Tuning a nanobody against a bacterial acyl-CoA hydrolase

The target is a bacterial acyl-CoA hydrolase, an enzyme that cleaves the thioester bond between an acyl group and coenzyme A. The site pairs a largely hydrophobic helix face with the edge of a neighboring beta strand, and takes in a short loop at the end of the helix.

The target sequence is: MARPSDANIYGDVFGGWIMSHVDIAASLVAARRANGRVVTVAVNSFVFKQPVFVGDLLSFYADVVRTGRTSMTIDVEVFAQRMHAPNNVVRVTEASLTFVATGDDRRPRPIPPL

The starting nanobody, our binder, is: QVQLVESGGGLVQPGGSLRLSCAASGFTFSDSWMTWVRQAPGKGPEWIAVIINDLPIARTDSTKGRFTISRDNAKNTLYLQMTSLKPEDTALYYCAKEKDNTFFNGIDYRGPGTQVTVSS

Here is the predicted structure of the unmutated complex.
Amino acid sequence: MARPSDANIYGDVFGGWIMSHVDIAASLVAARRANGRVVTVAVNSFVFKQPVFVGDLLSFYADVVRTGRTSMTIDVEVFAQRMHAPNNVVRVTEASLTFVATGDDRRPRPIPPL
Amino acid sequence: QVQLVESGGGLVQPGGSLRLSCAASGFTFSDSWMTWVRQAPGKGPEWIAVIINDLPIARTDSTKGRFTISRDNAKNTLYLQMTSLKPEDTALYYCAKEKDNTFFNGIDYRGPGTQVTVSS
Repeated sequence: MARPSDANIYGDVFGGWIMSHVDIAASLVAARRANGRVVTVAVNSFVFKQPVFVGDLLSFYADVVRTGRTSMTIDVEVFAQRMHAPNNVVRVTEASLTFVATGDDRRPRPIPPL
Repeated sequence: QVQLVESGGGLVQPGGSLRLSCAASGFTFSDSWMTWVRQAPGKGPEWIAVIINDLPIARTDSTKGRFTISRDNAKNTLYLQMTSLKPEDTALYYCAKEKDNTFFNGIDYRGPGTQVTVSS
């Protein structure tokens, strides 16, 4: 069963497991752009396009699509490779999340220039 | 001691595919977050994909849907599957071990890299 068994250690239900992993993927991209800590401040949208089945291999694609002084908007797409049809790769989830770069005092800080 | 050795680069025509490999030794590979980074001539390094345990994460802006990171823990090997290659993908590609398995403490170790050249 391709239940996210390792995600059970983290206490998530199936839909919540996908959401938590989207947040992880988006947080990574935001943190690397900010060269530091970030905090999720909004989930702008989260759309389940197709079902995710047991046995699916999931890939997460994330990118910074907008940057403010301290904030970043990250788009995430999730693709599933179906277990019984490995050439069948489908987009299963789309999401948009906003993060704020924070300092050691947990207050907002400017995002470094590119 | 930690070693990372990339292979699989080379000259390829636009639209082509390559699979890069990174052989790892000297650390517990299965516990480590691993990253592919590229550096084009005259440009700064650009991370393109990271794998956290079994969770592959790739950037979408310059490589959208064309690059996939994976790992084989039994072989201590990291992979980057590249498809639909473009001239702007020409770069030195290297794998790296993430410091402390964090998003922002930087890279502990990197390999010497493998050159990918996409040209007619």

Numbering runs sequentially along each chain and follows no antibody scheme. All structures and binding effects described here are computed, not measured.

In the starting model, the binder's CDR2 runs alongside the target strand, making backbone hydrogen bonds with Phe60 and Ala62. CDR2 also reaches the helix, as do CDR3 and the framework. Each step below ranks a variant against the template, meaning the best design so far, and an edit is carried forward only if it improves on that template.

Step 1 is F103H, in CDR3, where the binder's Phe103 rests against Ser27, Leu28 and Ala31 of the target helix. The edit is predicted to be damaging. No reliable pose emerges, so the new contacts are unknown, but a smaller, more polar ring is probably a poorer match for this mostly nonpolar patch.

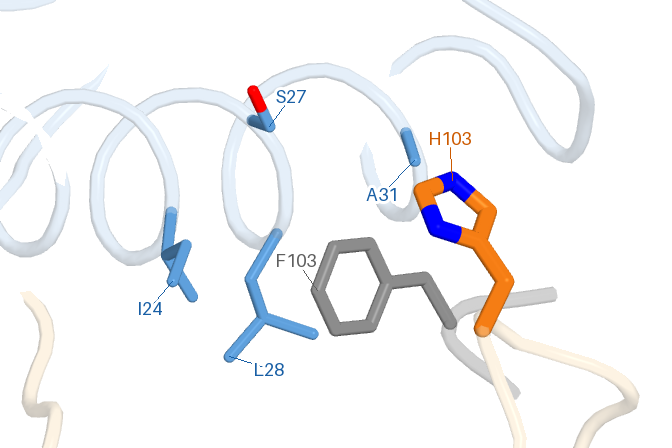
F103H, laid onto the earlier design's pose, with the old side chain in gray, the new one in orange and target residues Ile24, Ser27, Leu28 and Ala31 in blue. In every panel, a dashed line is a polar contact in that particular model; some don't hold up in repeat predictions, and the text doesn't count them.

Step 2, R59T, replaces a CDR2 arginine that only grazes the target's Tyr61, Ala62 and Asp63. It is computed to be unfavorable, and the variant cannot be placed with confidence. Such light contacts do not explain the loss.

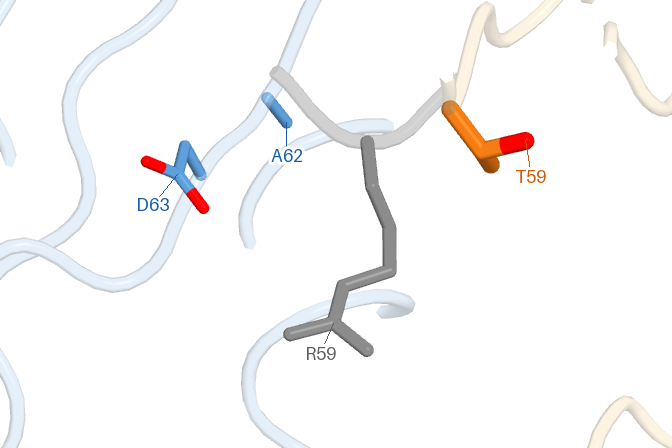
R59T beside target residues Ala62 and Asp63.

Step 3 tries F104H in CDR3, where Phe104 lies against the target's Gly36 and Arg37. This edit is predicted to be advantageous and joins the template. His104 touches target Ala31, Asn35 and Gly36. Elsewhere, binder Arg59 gains a salt bridge to target Asp63, while binder Phe103 leaves target Ala31 and gains a backbone hydrogen bond to Arg32. A smaller, polar residue may suit this loop better than phenylalanine does.

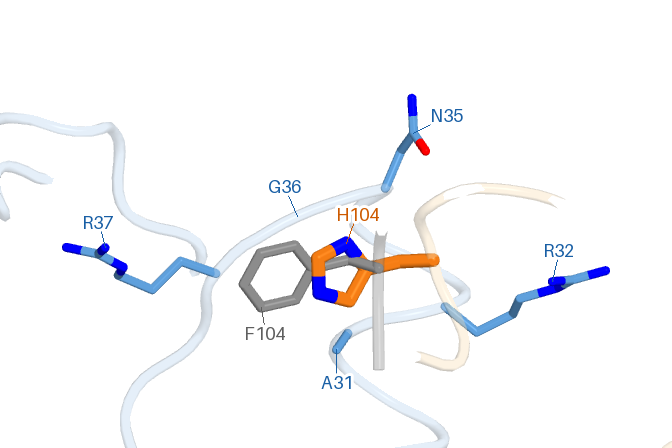
F104H with target residues Ala31, Arg32, Asn35, Gly36 and Arg37.

Step 4 makes A58K in CDR2. Ala58 pairs its backbone with the target's Phe60 and Ala62 and sits against Tyr61. The change is predicted to be severely harmful, leaving no trustworthy pose. A long, charged side chain may be hard to accommodate where the two strands meet.

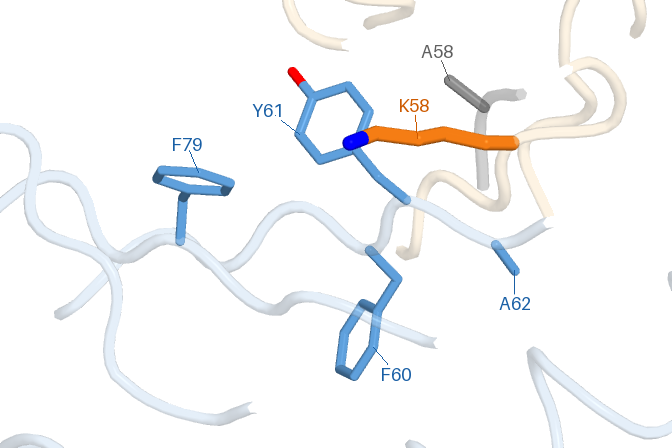
A58K, laid onto the earlier design's pose, with target residues Phe60, Tyr61, Ala62 and Phe79.

In step 5, L55Y alters a CDR2 leucine nestled among the target's His21, Ile24 and Phe60, between helix and strand. Tyrosine is computed to be strongly unfavorable. The model settles on no clear arrangement, perhaps because the ring and its hydroxyl are too bulky for the space leucine fills.

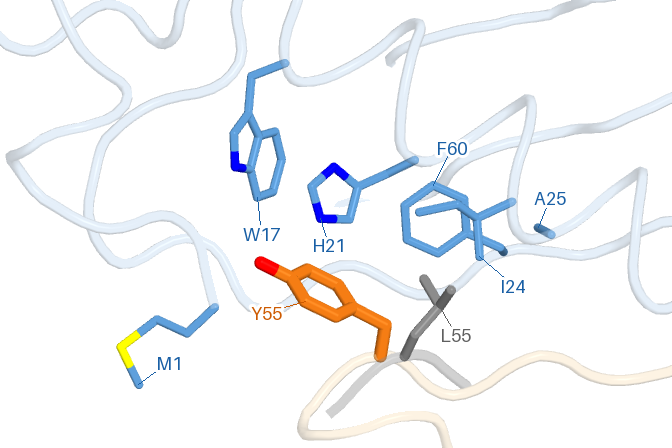
L55Y among target residues including Trp17, His21, Ile24 and Phe60.

Step 6 is P56V, one position along. Pro56 touches target Ser59 and shares a backbone hydrogen bond with Phe60. Valine is predicted to be damaging, and its placement is uncertain. Proline's ring restricts the backbone, which plausibly holds CDR2 in shape for pairing with the target.

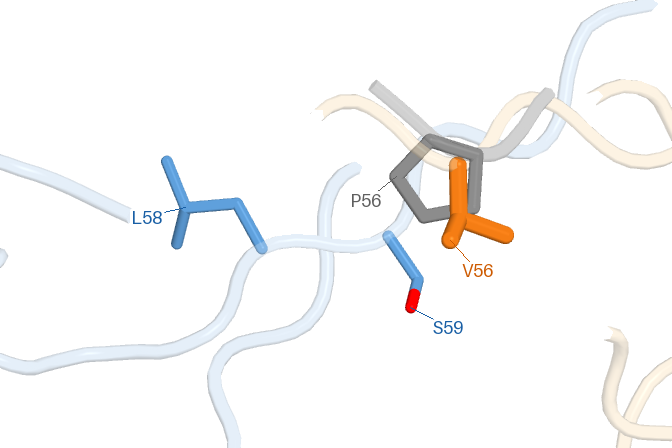
P56V next to target residues Leu58 and Ser59.

Step 7, L55P, returns to the leucine that contacts target His21, Ile24 and Phe60. The result is computed to be highly unfavorable, with no dependable pose. Proline lacks leucine's reach and may distort the loop. Together with the tyrosine result, this suggests that the position is particular about size and shape.

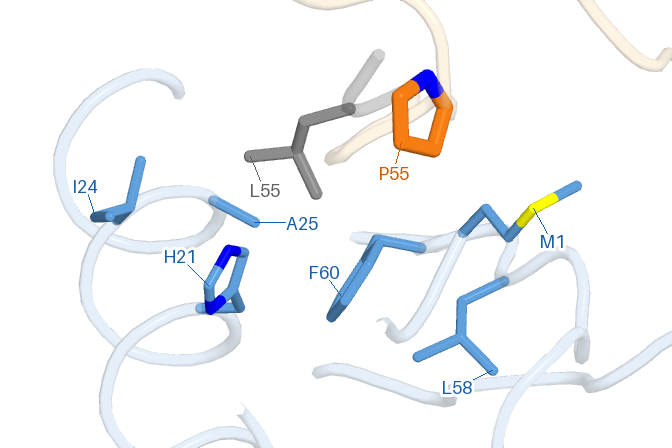
L55P, laid onto the earlier design's pose, with target residues including His21, Ile24 and Phe60.

Step 8 tries A58I, at the alanine that sits against target Tyr61 and pairs with Phe60 and Ala62. It is predicted to be strongly advantageous, and the template now carries F104H+A58I. Ile58 keeps the same partners. Binder Trp47 regains contact with target Leu28, while target Asp63 loses its salt bridge to binder Arg59 and its packing against binder Asp61. Isoleucine favors a strand conformation and offers Tyr61 more nonpolar surface without lysine's charge, and either property could account for the gain.

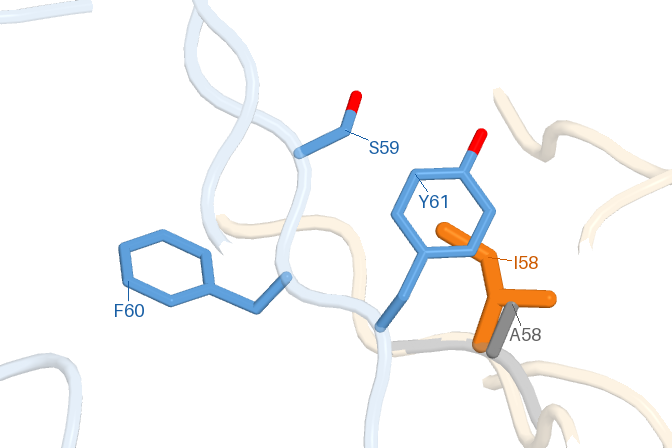
A58I alongside target residues Ser59, Phe60 and Tyr61.

Step 9 is H104S. In the current template, this CDR3 histidine leans only on target Gly36. Serine is predicted to be tolerated, ranking about level, so the template keeps histidine. Ser104 makes no lasting target contact, which suggests that the earlier gain here owes more to removing phenylalanine than to anything histidine touches.

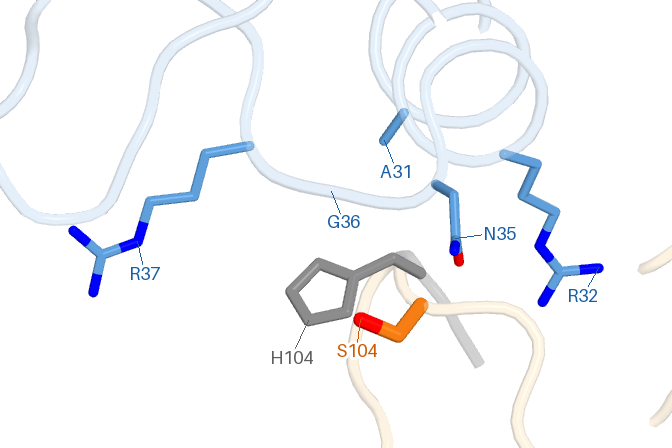
H104S with target residues Ala31, Arg32, Asn35, Gly36 and Arg37.

Step 10 repeats P56V on the updated template, where Pro56 touches target Leu58 and still bonds to Phe60. Again the edit is computed to be unfavorable. Val56 keeps the backbone bond and contacts target Ser59, but binder Ile52 loses target Leu28, and binder Thr68 loses its hydrogen bond to target Tyr61. These losses away from the edit fit the idea that proline helps position the binder.

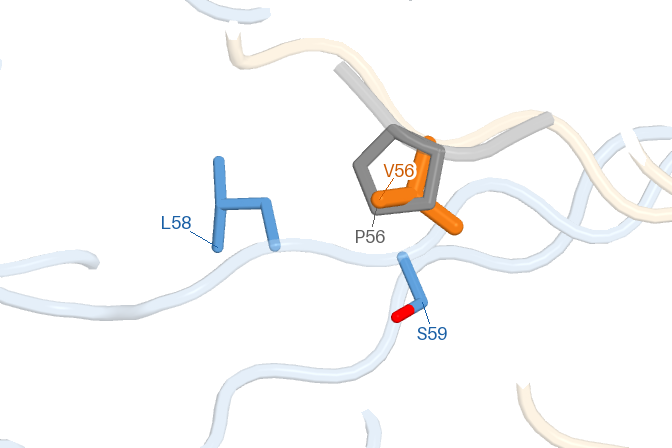
P56V on the updated template, with target residues Leu58 and Ser59.

Step 11, P56G, removes the side chain from the same proline, the one resting on target Leu58. This is predicted to be harmful. Gly56 retains the bond to target Phe60 but has no packing contact, and a new hydrogen bond from binder His104 to the backbone of target Gly36 does not compensate. Neither valine nor glycine stands in for proline, so the ring's rigidity probably matters.

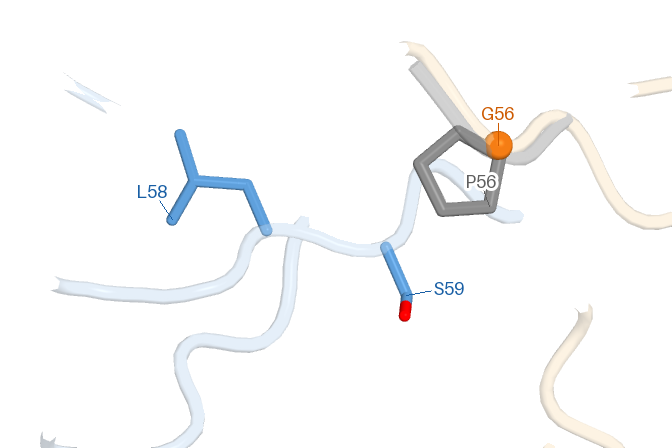
P56G near target residues Leu58 and Ser59.

Step 12 makes R59S in CDR2, where Arg59 now just brushes target Ala62. Serine is predicted to be very damaging, and no convincing pose results. The salt bridge to target Asp63 is already absent from the template, so its loss cannot be the cause. Arginine may support the binder's own structure, though the target contacts cannot tell us.

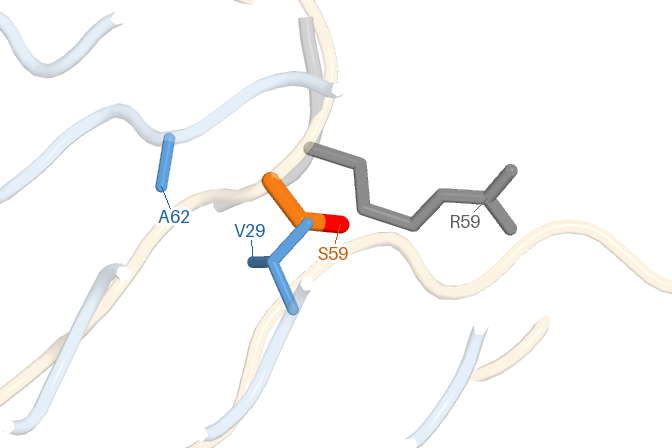
R59S with target residues Val29 and Ala62.

Step 13 is I52E, at a CDR2 isoleucine that presses against Leu28 on the target helix. The edit is computed to be strongly unfavorable. There is no reliable pose to inspect, but a likely cost is stripping water from a carboxylate beside a leucine that cannot balance its charge.

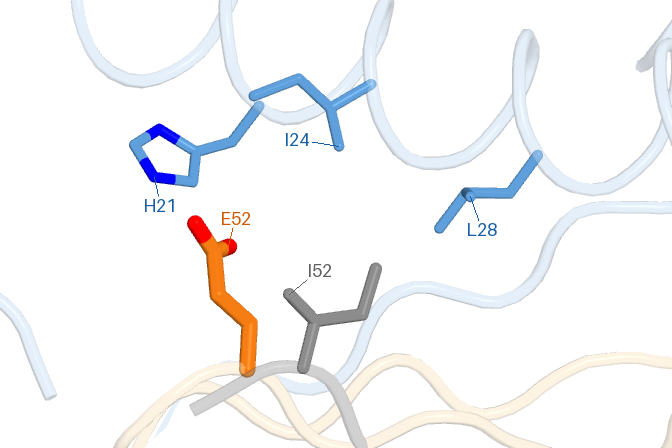
I52E near target residues His21, Ile24 and Leu28.

Step 14, I52V, shortens that same partner of target Leu28 by one carbon. Valine is predicted to be helpful and enters the template. Val52 still touches Leu28, now joined by Trp33 from CDR1, while binder Phe103 gains packing against target Arg32 and binder His104 against target Asn35. In exchange, binder Trp47 and Val50 leave Leu28, and binder Leu55 leaves target His21. A smaller side chain that stays hydrophobic may let the binder settle more comfortably on the helix.

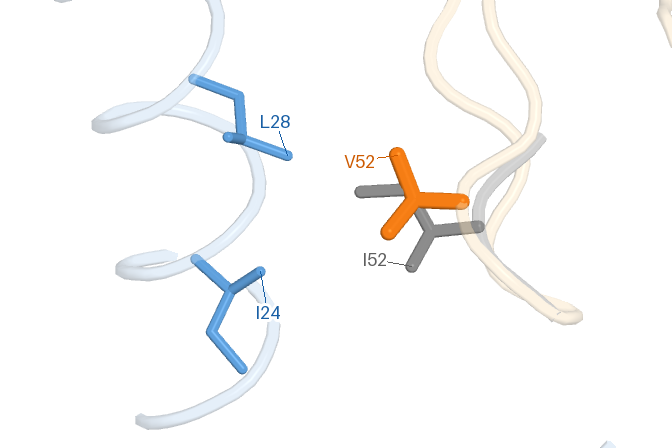
I52V with target residues Ile24 and Leu28.

Step 15 tries D54L, at a CDR2 aspartate in only faint contact with the target's Met1. Leucine is predicted to be highly damaging. Leu54 finds no steady partner. Binder Trp47, Val50 and Leu55 recover their earlier helix contacts, but Val52 loses target Leu28, and binder Thr60 loses a hydrogen bond to target Ala62 and its packing on Asp63. Aspartate often stabilizes turns, so the edit may act by reshaping CDR2.

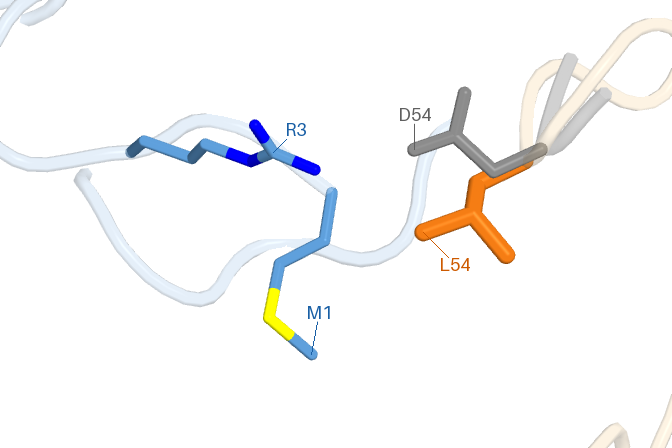
D54L near target residues Met1 and Arg3.

Step 16 is F103D in CDR3. Phe103 lies against target Leu28 and Arg32 and makes a backbone hydrogen bond to the latter. Aspartate is computed to be very unfavorable. It holds no stable target contact, even with the positively charged Arg32. Binder Val50 and Leu55 gain helix contacts, but Val52, Pro56 and Thr60 lose their packing on target Leu28, Leu58 and Asp63, respectively. As with histidine, the likely problem is the loss of a large hydrophobic surface.

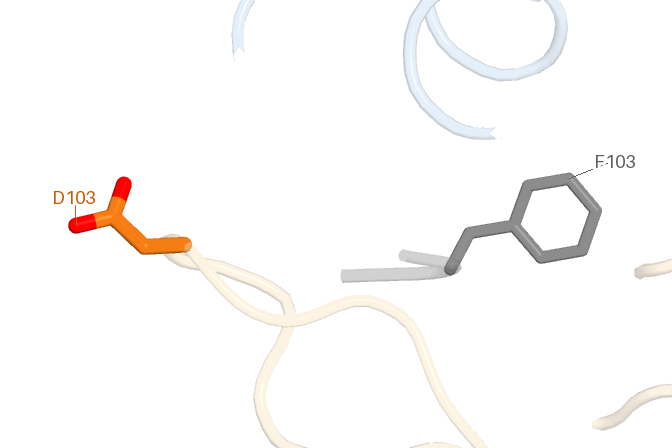
F103D, with the old binder laid onto the new pose and no target residue close enough to draw.

The best design of the series is F104H+A58I+I52V, which is predicted to be far better than the start and has a confidently modelled interface. Its sequence is: QVQLVESGGGLVQPGGSLRLSCAASGFTFSDSWMTWVRQAPGKGPEWIAVIVNDLPIIRTDSTKGRFTISRDNAKNTLYLQMTSLKPEDTALYYCAKEKDNTFHNGIDYRGPGTQVTVSS

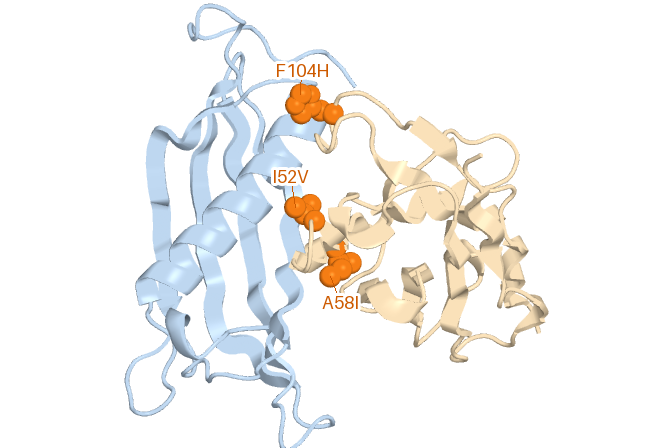
The whole final complex, with the target in pale blue, the binder in pale orange and the side chains changed by F104H+A58I+I52V as orange spheres.

Against this target, the predictions favor a binder that pairs with the strand and covers the helix with nonpolar side chains. Binder residues 56, 58 and 60 make the backbone bonds to target Phe60 and Ala62. Proline is preferred at 56 over valine or glycine. At 58, isoleucine against target Tyr61 gives the largest predicted gain, while lysine is one to avoid.

On the helix, target Leu28 is the hub, surrounded by binder Trp33, Val52, Ile57 and Phe103, with binder Trp47 covering target Val29 and Arg32. The predictions favor a compact hydrophobic residue at 52 and phenylalanine at 103, and strongly disfavor a negative charge at either. They prefer leucine to tyrosine or proline at 55, between helix and strand, and a polar histidine or serine at 104, beside the target loop. They also favor keeping the binder's Asp54 and Arg59, which hardly contact the target yet are predicted to be costly to replace.